# Side-chain swaps in a minibinder for a periplasmic binding protein

Our target is a bacterial periplasmic binding protein domain-containing protein.

Target sequence: MALALVAAGTACNRESTSGTMVGYSTYTVANPFFAGMQKGLDAGSSEHGYSLVTTNANGEPNQQVSDIQNLLNRGAKYLLLSPSDGKALAPALEAAKAKNVPVIAIADSVDVDITSTVNLDNVAAGRLAADQIVQHLTKVNGSPRGNIVNLTGLTGTPSARDRDAGFTSEIGKYPDIKIVATQDGGYDTEKSNTAMNDILQANPKIDAVFGGNDAEAVGASAAIAAAGRFVPVGAPGHIFVVGIDGSKPGIENVRNGVQDASISQNPIKMAQKAIDLVAELEAGKQVPKNVVWPAQLITRDNIDSPEVEQYGIWSNDV

Starting binder: MSLPQAMLRGAKKAKKEFSKEEYFEGVRAFIELIDELIASGRLSKKEVKEFKKVKKKLEKLLKE

Here is the predicted structure of the unmutated complex.
């Protein structure tokens, strides 16, 4: 008696999931930004009939190399990537190239040649964060002067390098602004909280903090509160806090006056754009090497505006 | 630590570190922020109660 009948019973699920396999390798899911990324990838993959397979490297570049190799060995036809490092993934990306598997980086980049990148202009984002701090310091002090903290992003990522380059270049125009501490925040709330606790103990005068993303800004803001140093903007001793992402904890901190600004990048729409690029490649079309993804500055002044609700506050849809 | 508790802690620390005029400026800024948050309609009933409790303590500090 043949049992071939059991294999045929999966047709309904196969019709919805039997499409082209798309692998997604992310370095983390600990940051709420990546919940938005996953939602956008799931929706876009469903719309196009793709079978999406996600891996998580838990912040470890060597694990991400293995994850990519596993996706390729499982037959991924396209690789989507939120990279942990600009250079360390090169062996895995060479393997993708050898298998003629197109690679699209999302929300960060790599320093090797790949098919396409959908990413924020991170130099401009760093510059915008610095400009927000400079405007604040000028307003409260009558001139651009003060002591600031630079919590850099995850060391090894091009986003952290480029945000830091934009930030430090813009700050460097103002000789009376002093960066009193620079620490790797790792795009991590707990690491940034620990770093900021140490910085606050060592530095009695701090006027502003740049967190390389909102996870870092949230960690820094918690340290400021725990040290008894939270006061609202406009009060003496206020520490101006700027982050990037528009993530839910960051946006809540902006609403509550705990954080002064977030530069939002909407991962749901970014992920959908990356899947649309996969569809273009599958149709035999060429895609741009770089898709510059739009940023939106969010402050307490504009957080209730229709423009911010439409794009910048994506966490409501997760 | 809740945001209302963080505000109260910040006000008490500012009392030790700033002039009386600067300290009172800060306490008034906290009260204004609390009023804005309550008026927003986004706070839960529990959160509104906690903010009102801290606002009352902050108003007492202005009388010292």
């Amino acid at each position: 008696m043949a049992l071939a009948l059991v294999a045929a019973g999966t047709a309904c699920n196969r019709e919805s999931t039997s499409g082209t396999m798309v692998g997604y390798s992310t370095y983390t899911v600990a940051n709420p930004f990546f919940a938005g990324m996953q939602k956008g990838l799931d929706a876009g993959s469903s719309e196009h009939g793709y079978s999406l397979v996600t891996t998580n490297a838990n912040g470890e570049p060597n694990q991400q190399v293995s994850d990519i190799q596993n996706l390729l060995n499982r037959g991924a036809k396209y690789l989507l990537l939120s990279p942990s490092d600009g250079k360390a993934l090169a062996p895995a990306l060479e393997a993708a190239k050898a298998k003629n598997v197109p690679v699209i980086a999302i929300a960060d980049s790599v320093d090797v040649d790949i098919t396409s990148t959908v990413n924020l202009d991170n130099v401009a984002a760093g510059r915008l964060a610095a400009d927000q701090i400079v405007q604040h310091l000028t307003k409260v002090n009558g001139s651009p002067r003060g002591n600031i903290v630079n919590l850099t992003g995850l060391t090894g990522t091009p986003s952290a390098r480029d945000r830091d380059a934009g930030f430090t270049s813009e700050i460097g125009k103002y000789p009376d602004i002093k960066i009193v501490a620079t620490q790797d925040g790792g795009y991590d709330t707990e690491k940034s909280n620990t770093a900021m606790n140490d910085i606050l103990q060592a530095n009695p005068k701090i006027d502003a903090v740049f967190g390389g993303n909102d996870a870092e800004a949230v960690g820094a803001s918690a340290a400021i509160a725990a040290a008894g140093r939270f006061v609202p903007v406009g009060a003496p001793g206020h520490i101006f806090v700027v982050g990037i992402d528009g993530s839910k904890p960051g946006i809540e901190n902006v609403r509550n006056g705990v954080q002064d600004a977030s530069i939002s990048q909407n991962p749901i729409k970014m992920a959908q754009k990356a899947i649309d690029l996969v569809a273009e490649l599958e149709a035999g079309k060429q895609v741009p090497k770089n898709v510059v993804w739009p940023a939106q500055l969010i402050t307490r002044d504009n957080i209730d505006s229709p423009e911010v609700e439409q794009y910048g506050i994506w966490s409501n849809d997760v | 630590m809740s945001l209302p508790q963080a505000m109260l802690r910040g006000a008490k620390k500012a009392k030790k570190e700033f002039s009386k005029e600067e300290y009172f400026e800060g306490v008034r800024a906290f009260i204004e922020l609390i009023d804005e948050l309550i008026a927003s309609g986004r706070l839960s009933k529990k959160e509104v109660k906690e903010f009102k409790k801290v606002k009352k303590k902050l108003e007492k500090l202005l009388k010292e």

Every structure and binding effect here comes from computation, not measurement.

## 1. K13N

We begin in the binder's first helix, where K13 rests against target G228 and R229. The K13N variant is predicted to associate more readily than the starting design.

Asparagine hydrogen-bonds to the G228 backbone, and removing a positive charge beside R229 may also help. This becomes our baseline, the best design so far.

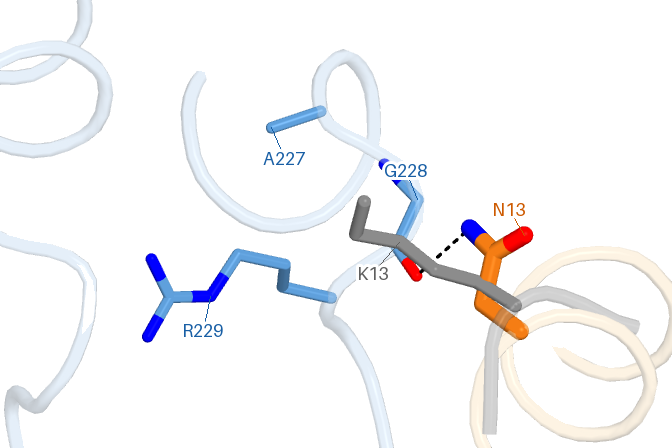
K13N beside target A227, G228 and R229, with the old side chain gray, the new one orange and target residues blue. In every panel, a dashed line is a polar contact in that particular model; the discussion ignores those that don't recur across predictions.

## 2. R42Y

Binder loop residue R42 lies against the like-charged target R255 and forms a salt bridge with target D304. With R42Y, the modelled interaction is severely undermined.

Tyrosine still touches R255 and hydrogen-bonds to both residues, but neutral bonds apparently cannot replace the charge pair.

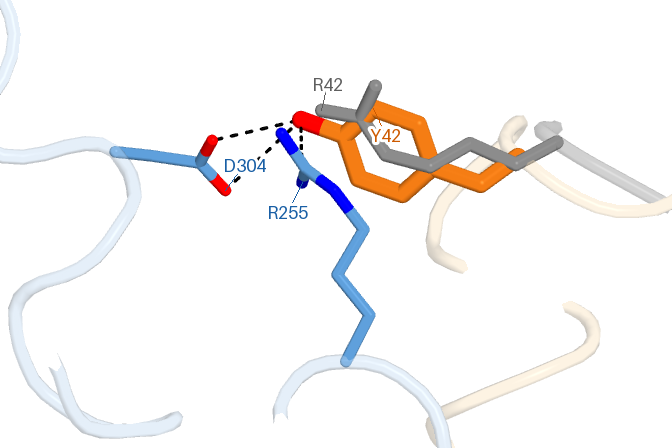
R42Y with target R255 and D304.

## 3. R42P

Now proline replaces that same arginine beside target R255 and D304. Given R42P, we expect greatly diminished binding.

Proline only grazes R255. The lost salt bridge is a likely cause, and proline may also constrain the loop.

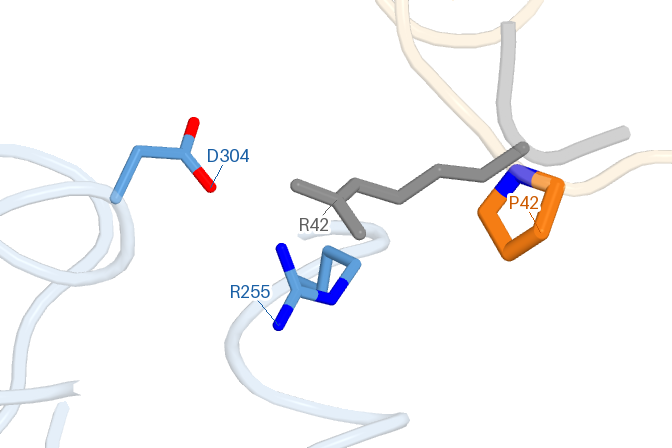
R42P with target R255 and D304.

## 4. L33S

In the binder's second helix, L33 lightly brushes target F230, P232, N256, G257 and R300. Upon L33S, the complex is predicted to form far less readily.

The binder can no longer be placed reliably. Perhaps leucine supplies nonpolar bulk that small, polar serine lacks.

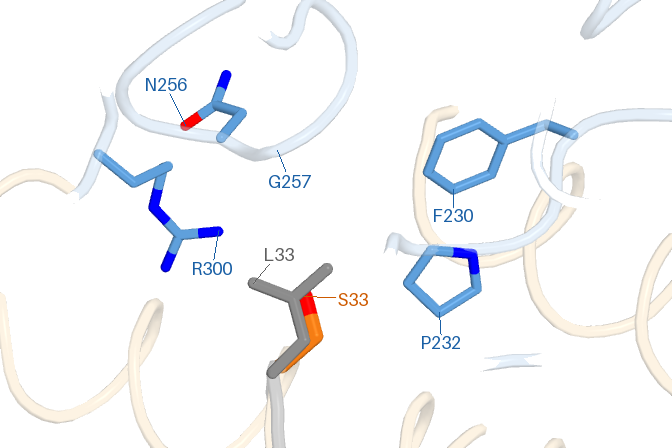
L33S among target F230, P232, N256, G257 and R300.

## 5. E22Y

Binder E22, also in the second helix, leans on target P236. The E22Y variant is computed to associate far less readily than the baseline.

Tyrosine keeps that contact, while binder F18 loses touch with target G237. The ring may disturb its neighbour, though this hardly explains so large a drop.

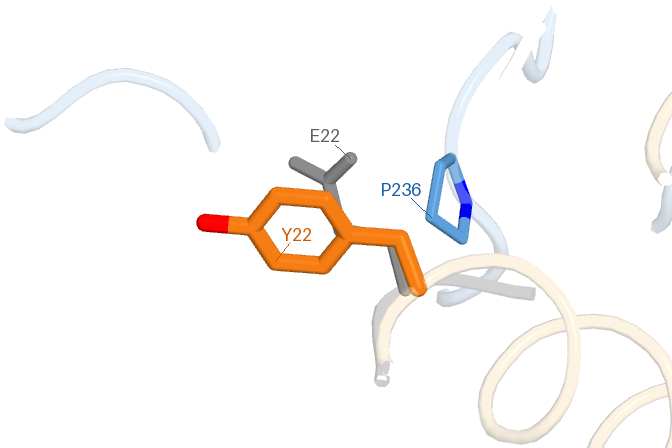
E22Y beside target P236.

## 6. L33M

We return to binder L33 and its glancing contacts around target P232. With L33M, the predicted interaction is undermined.

Yet methionine settles against target F230, P232 and G257, and binder M1 gains target A226. Added contacts don't explain the loss, but leucine's branched shape may fit better.

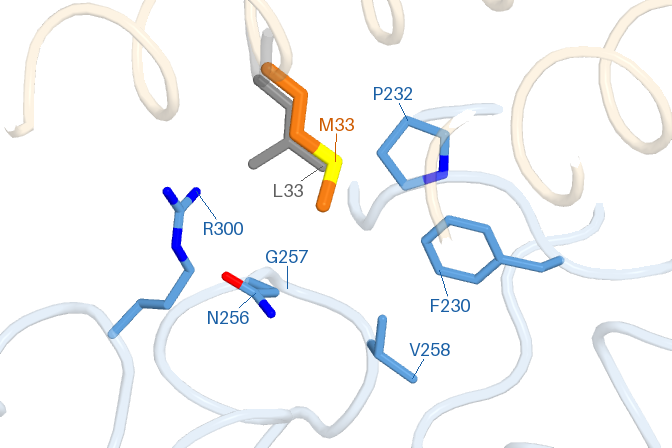
L33M among target F230, P232, N256, G257, V258 and R300.

## 7. L33H

Next, histidine replaces that leucine, whose light contacts include the target's polar N256 and R300. Given L33H, we expect diminished binding.

Histidine meets target P232 and hydrogen-bonds to R300 and the N256 backbone. Those bonds may not repay the cost of partly burying a polar ring.

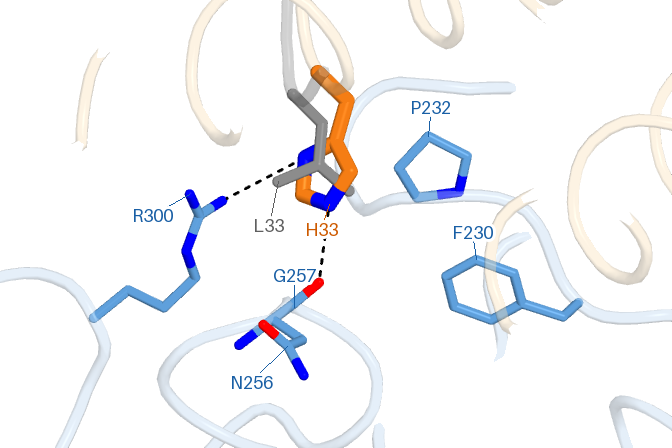
L33H near target P232, N256 and R300.

## 8. R9W

In the first helix, binder R9 hydrogen-bonds to the backbone of target A226 and lies against G228. Upon R9W, the modelled complex forms far less readily.

No dependable binding arrangement emerges. A broad, rigid ring probably suits this stretch of backbone less than a flexible, charged chain does.

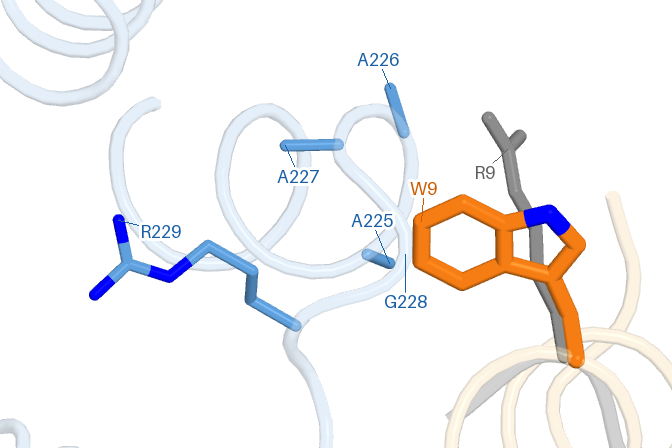
R9W laid onto the earlier design's pose, beside target A225 through R229.

## 9. L33F

What about phenylalanine at binder position 33, where leucine skims target F230, P232 and their neighbours? The L33F variant is predicted to associate far less readily than the baseline.

The binder's placement becomes uncertain. Being nonpolar is apparently not enough here, and the ring may be too large.

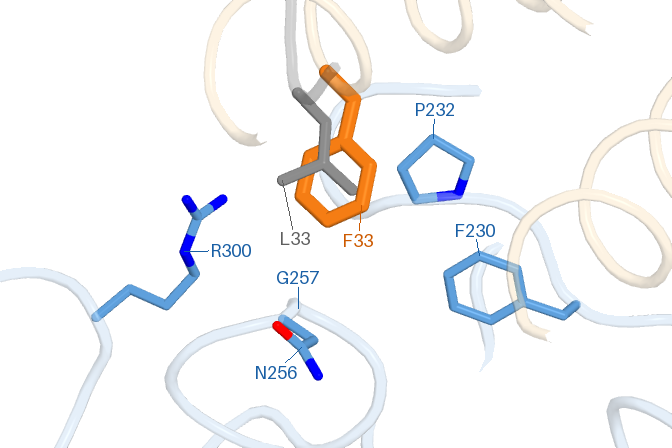
L33F among target F230, P232, N256, G257 and R300.

## 10. G26Y

Binder G26, in the second helix, scarcely reaches target A235 and P236. With G26Y, the computed interaction is severely undermined.

Tyrosine presses on target V231, A235 and P236 and hydrogen-bonds to the P236 backbone. However, binder F18 loses target G237, and binder R42 loses its salt bridge. The bulky ring may force the binder to shift.

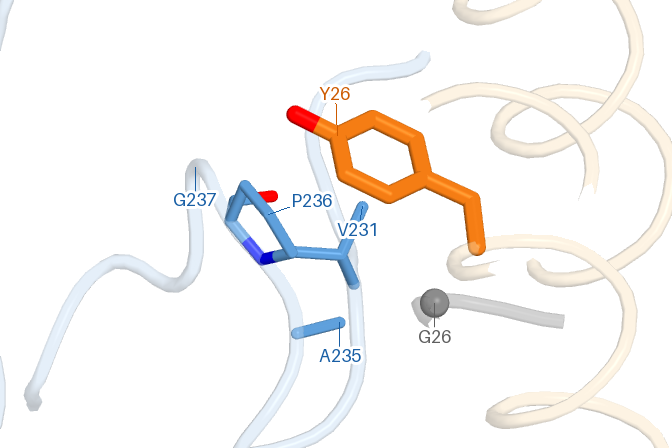
G26Y beside target V231, A235, P236 and G237.

## 11. F18L

Between the binder's helices, F18 sits against target P236 and G237. Given F18L, we expect essentially unaltered binding.

Leucine only brushes P236, while binder N13 and A29 gain packing against target G228 and P232, respectively. These changes may cancel out. The baseline keeps F18.

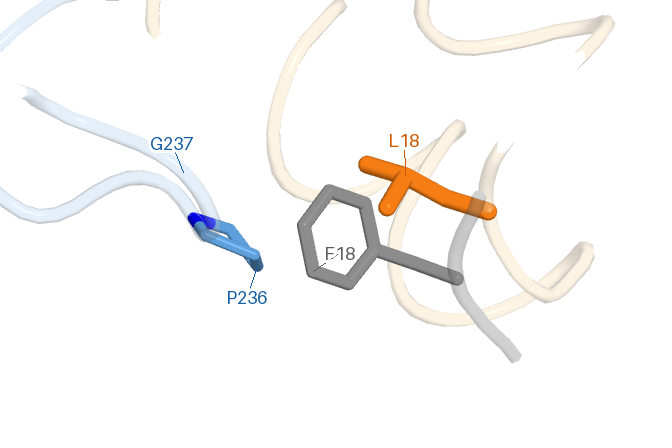
F18L beside target P236 and G237.

## 12. R42E

Now we reverse the charge of binder R42, which touches target R255 and pairs with D304. Upon R42E, the complex is predicted to form less readily.

Glutamate finds no lasting partner, not even R255. All three swaps here lose the salt bridge, which suggests it matters, though the contacts don't explain why this one costs least.

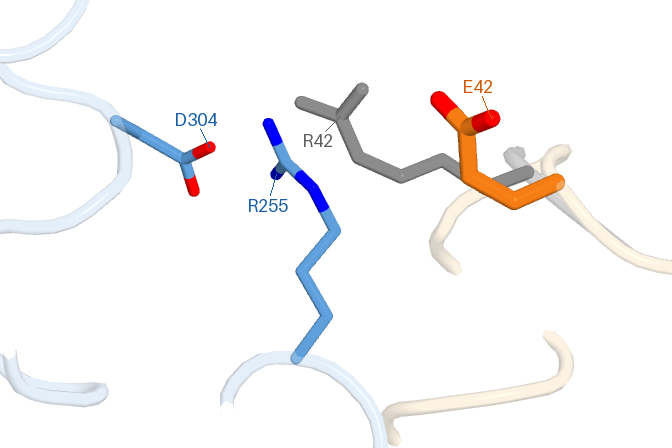
R42E with target R255 and D304.

## 13. R9K

Back at binder position 9, arginine touches target G228 and bonds to the A226 backbone. The R9K variant is predicted to associate more readily than the baseline.

Lysine keeps both contacts, while binder N13 settles against target G228 and binder A29 against target P232. Its slimmer tip may allow closer seating, although the same gains accompany F18L without a net benefit. Our baseline becomes K13N/R9K.

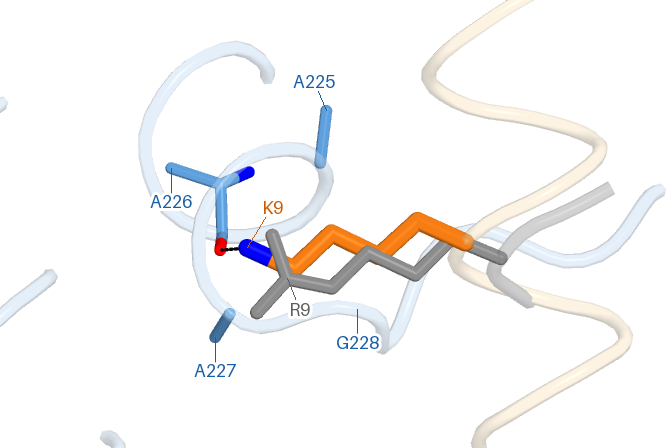
R9K beside target A225 through G228.

## 14. G26V

Valine now replaces binder G26, with its faint contacts to target A235 and P236. With G26V, the modelled interaction is reinforced.

Valine nestles against target V231 and P236. Binder K9 adds packing against target A226, while binder M7 loses target F230. Valine plausibly fills a space too small for tyrosine, and we carry it forward.

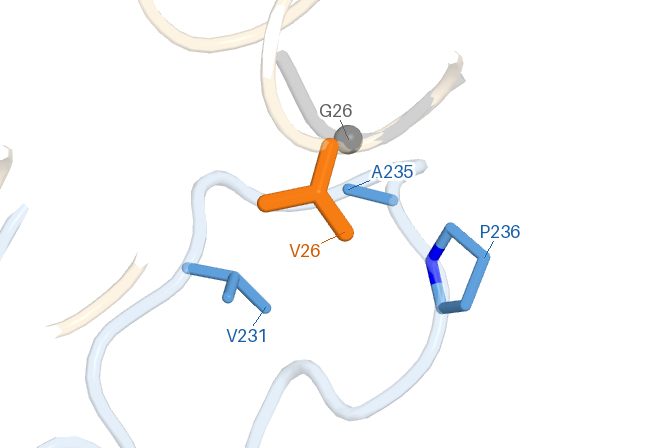
G26V beside target V231, A235 and P236.

## 15. E25G

Next door, binder E25 rests on target P236. Given E25G, we expect diminished binding.

The binder adopts a different pose, with glycine just grazing target N256. Losing the side chain may remove a support at P236 or loosen the helix. We keep E25.

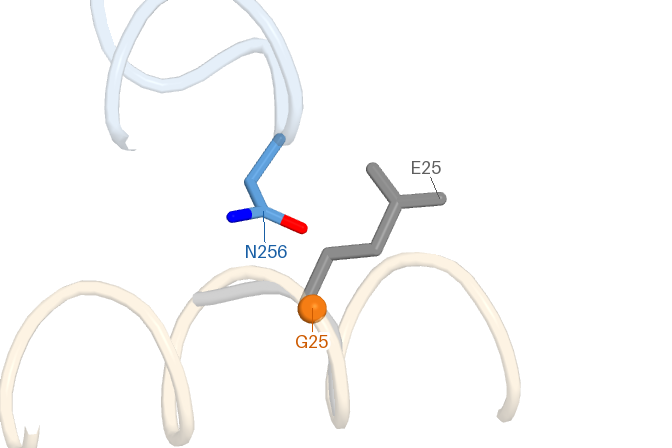
E25G near target N256, with the old binder laid onto the new pose.

## What the target wants

Our best design is R9K/K13N/G26V, with a confidently modelled interface and far better predicted binding than the start.

Final binder: MSLPQAMLKGAKNAKKEFSKEEYFEVVRAFIELIDELIASGRLSKKEVKEFKKVKKKLEKLLKE

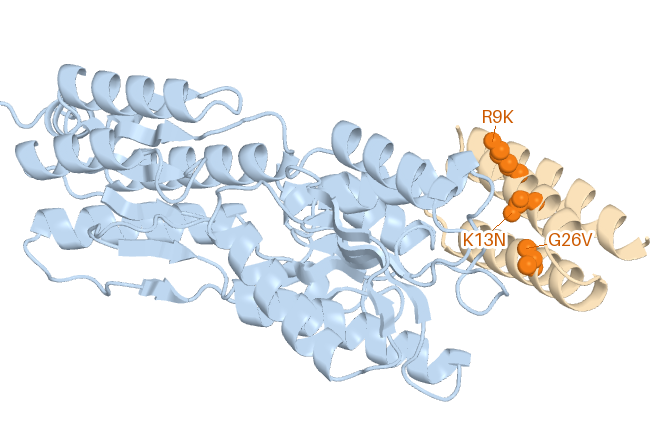
The final complex, with the target pale blue, the binder pale orange and side chains that differ from the start as orange spheres.

The predictions favor a nonpolar centre, with binder L3, V26, A29, F30 and L33 covering target F230, V231, P232 and P236. Fit seems crucial: valine does best of those tried at 26, and leucine at 33.

Along the backbone of target A226 and G228, they favor modest hydrogen-bond donors, lysine at binder position 9 and asparagine at 13. They also favor keeping binder E22 and E25 against target P236, and binder R42 paired with target D304. Binder E36 pairs with target R300 and binder L37 touches target N256, though no swap tests either.

The swaps to avoid are aromatic rings at binder positions 9, 22, 26, 33 and 42, glycine at 25, and loss of the positive charge at 42. Extra contacts alone do not ensure better predicted binding, so the predictions favor side chains that fit while leaving the key contacts in place.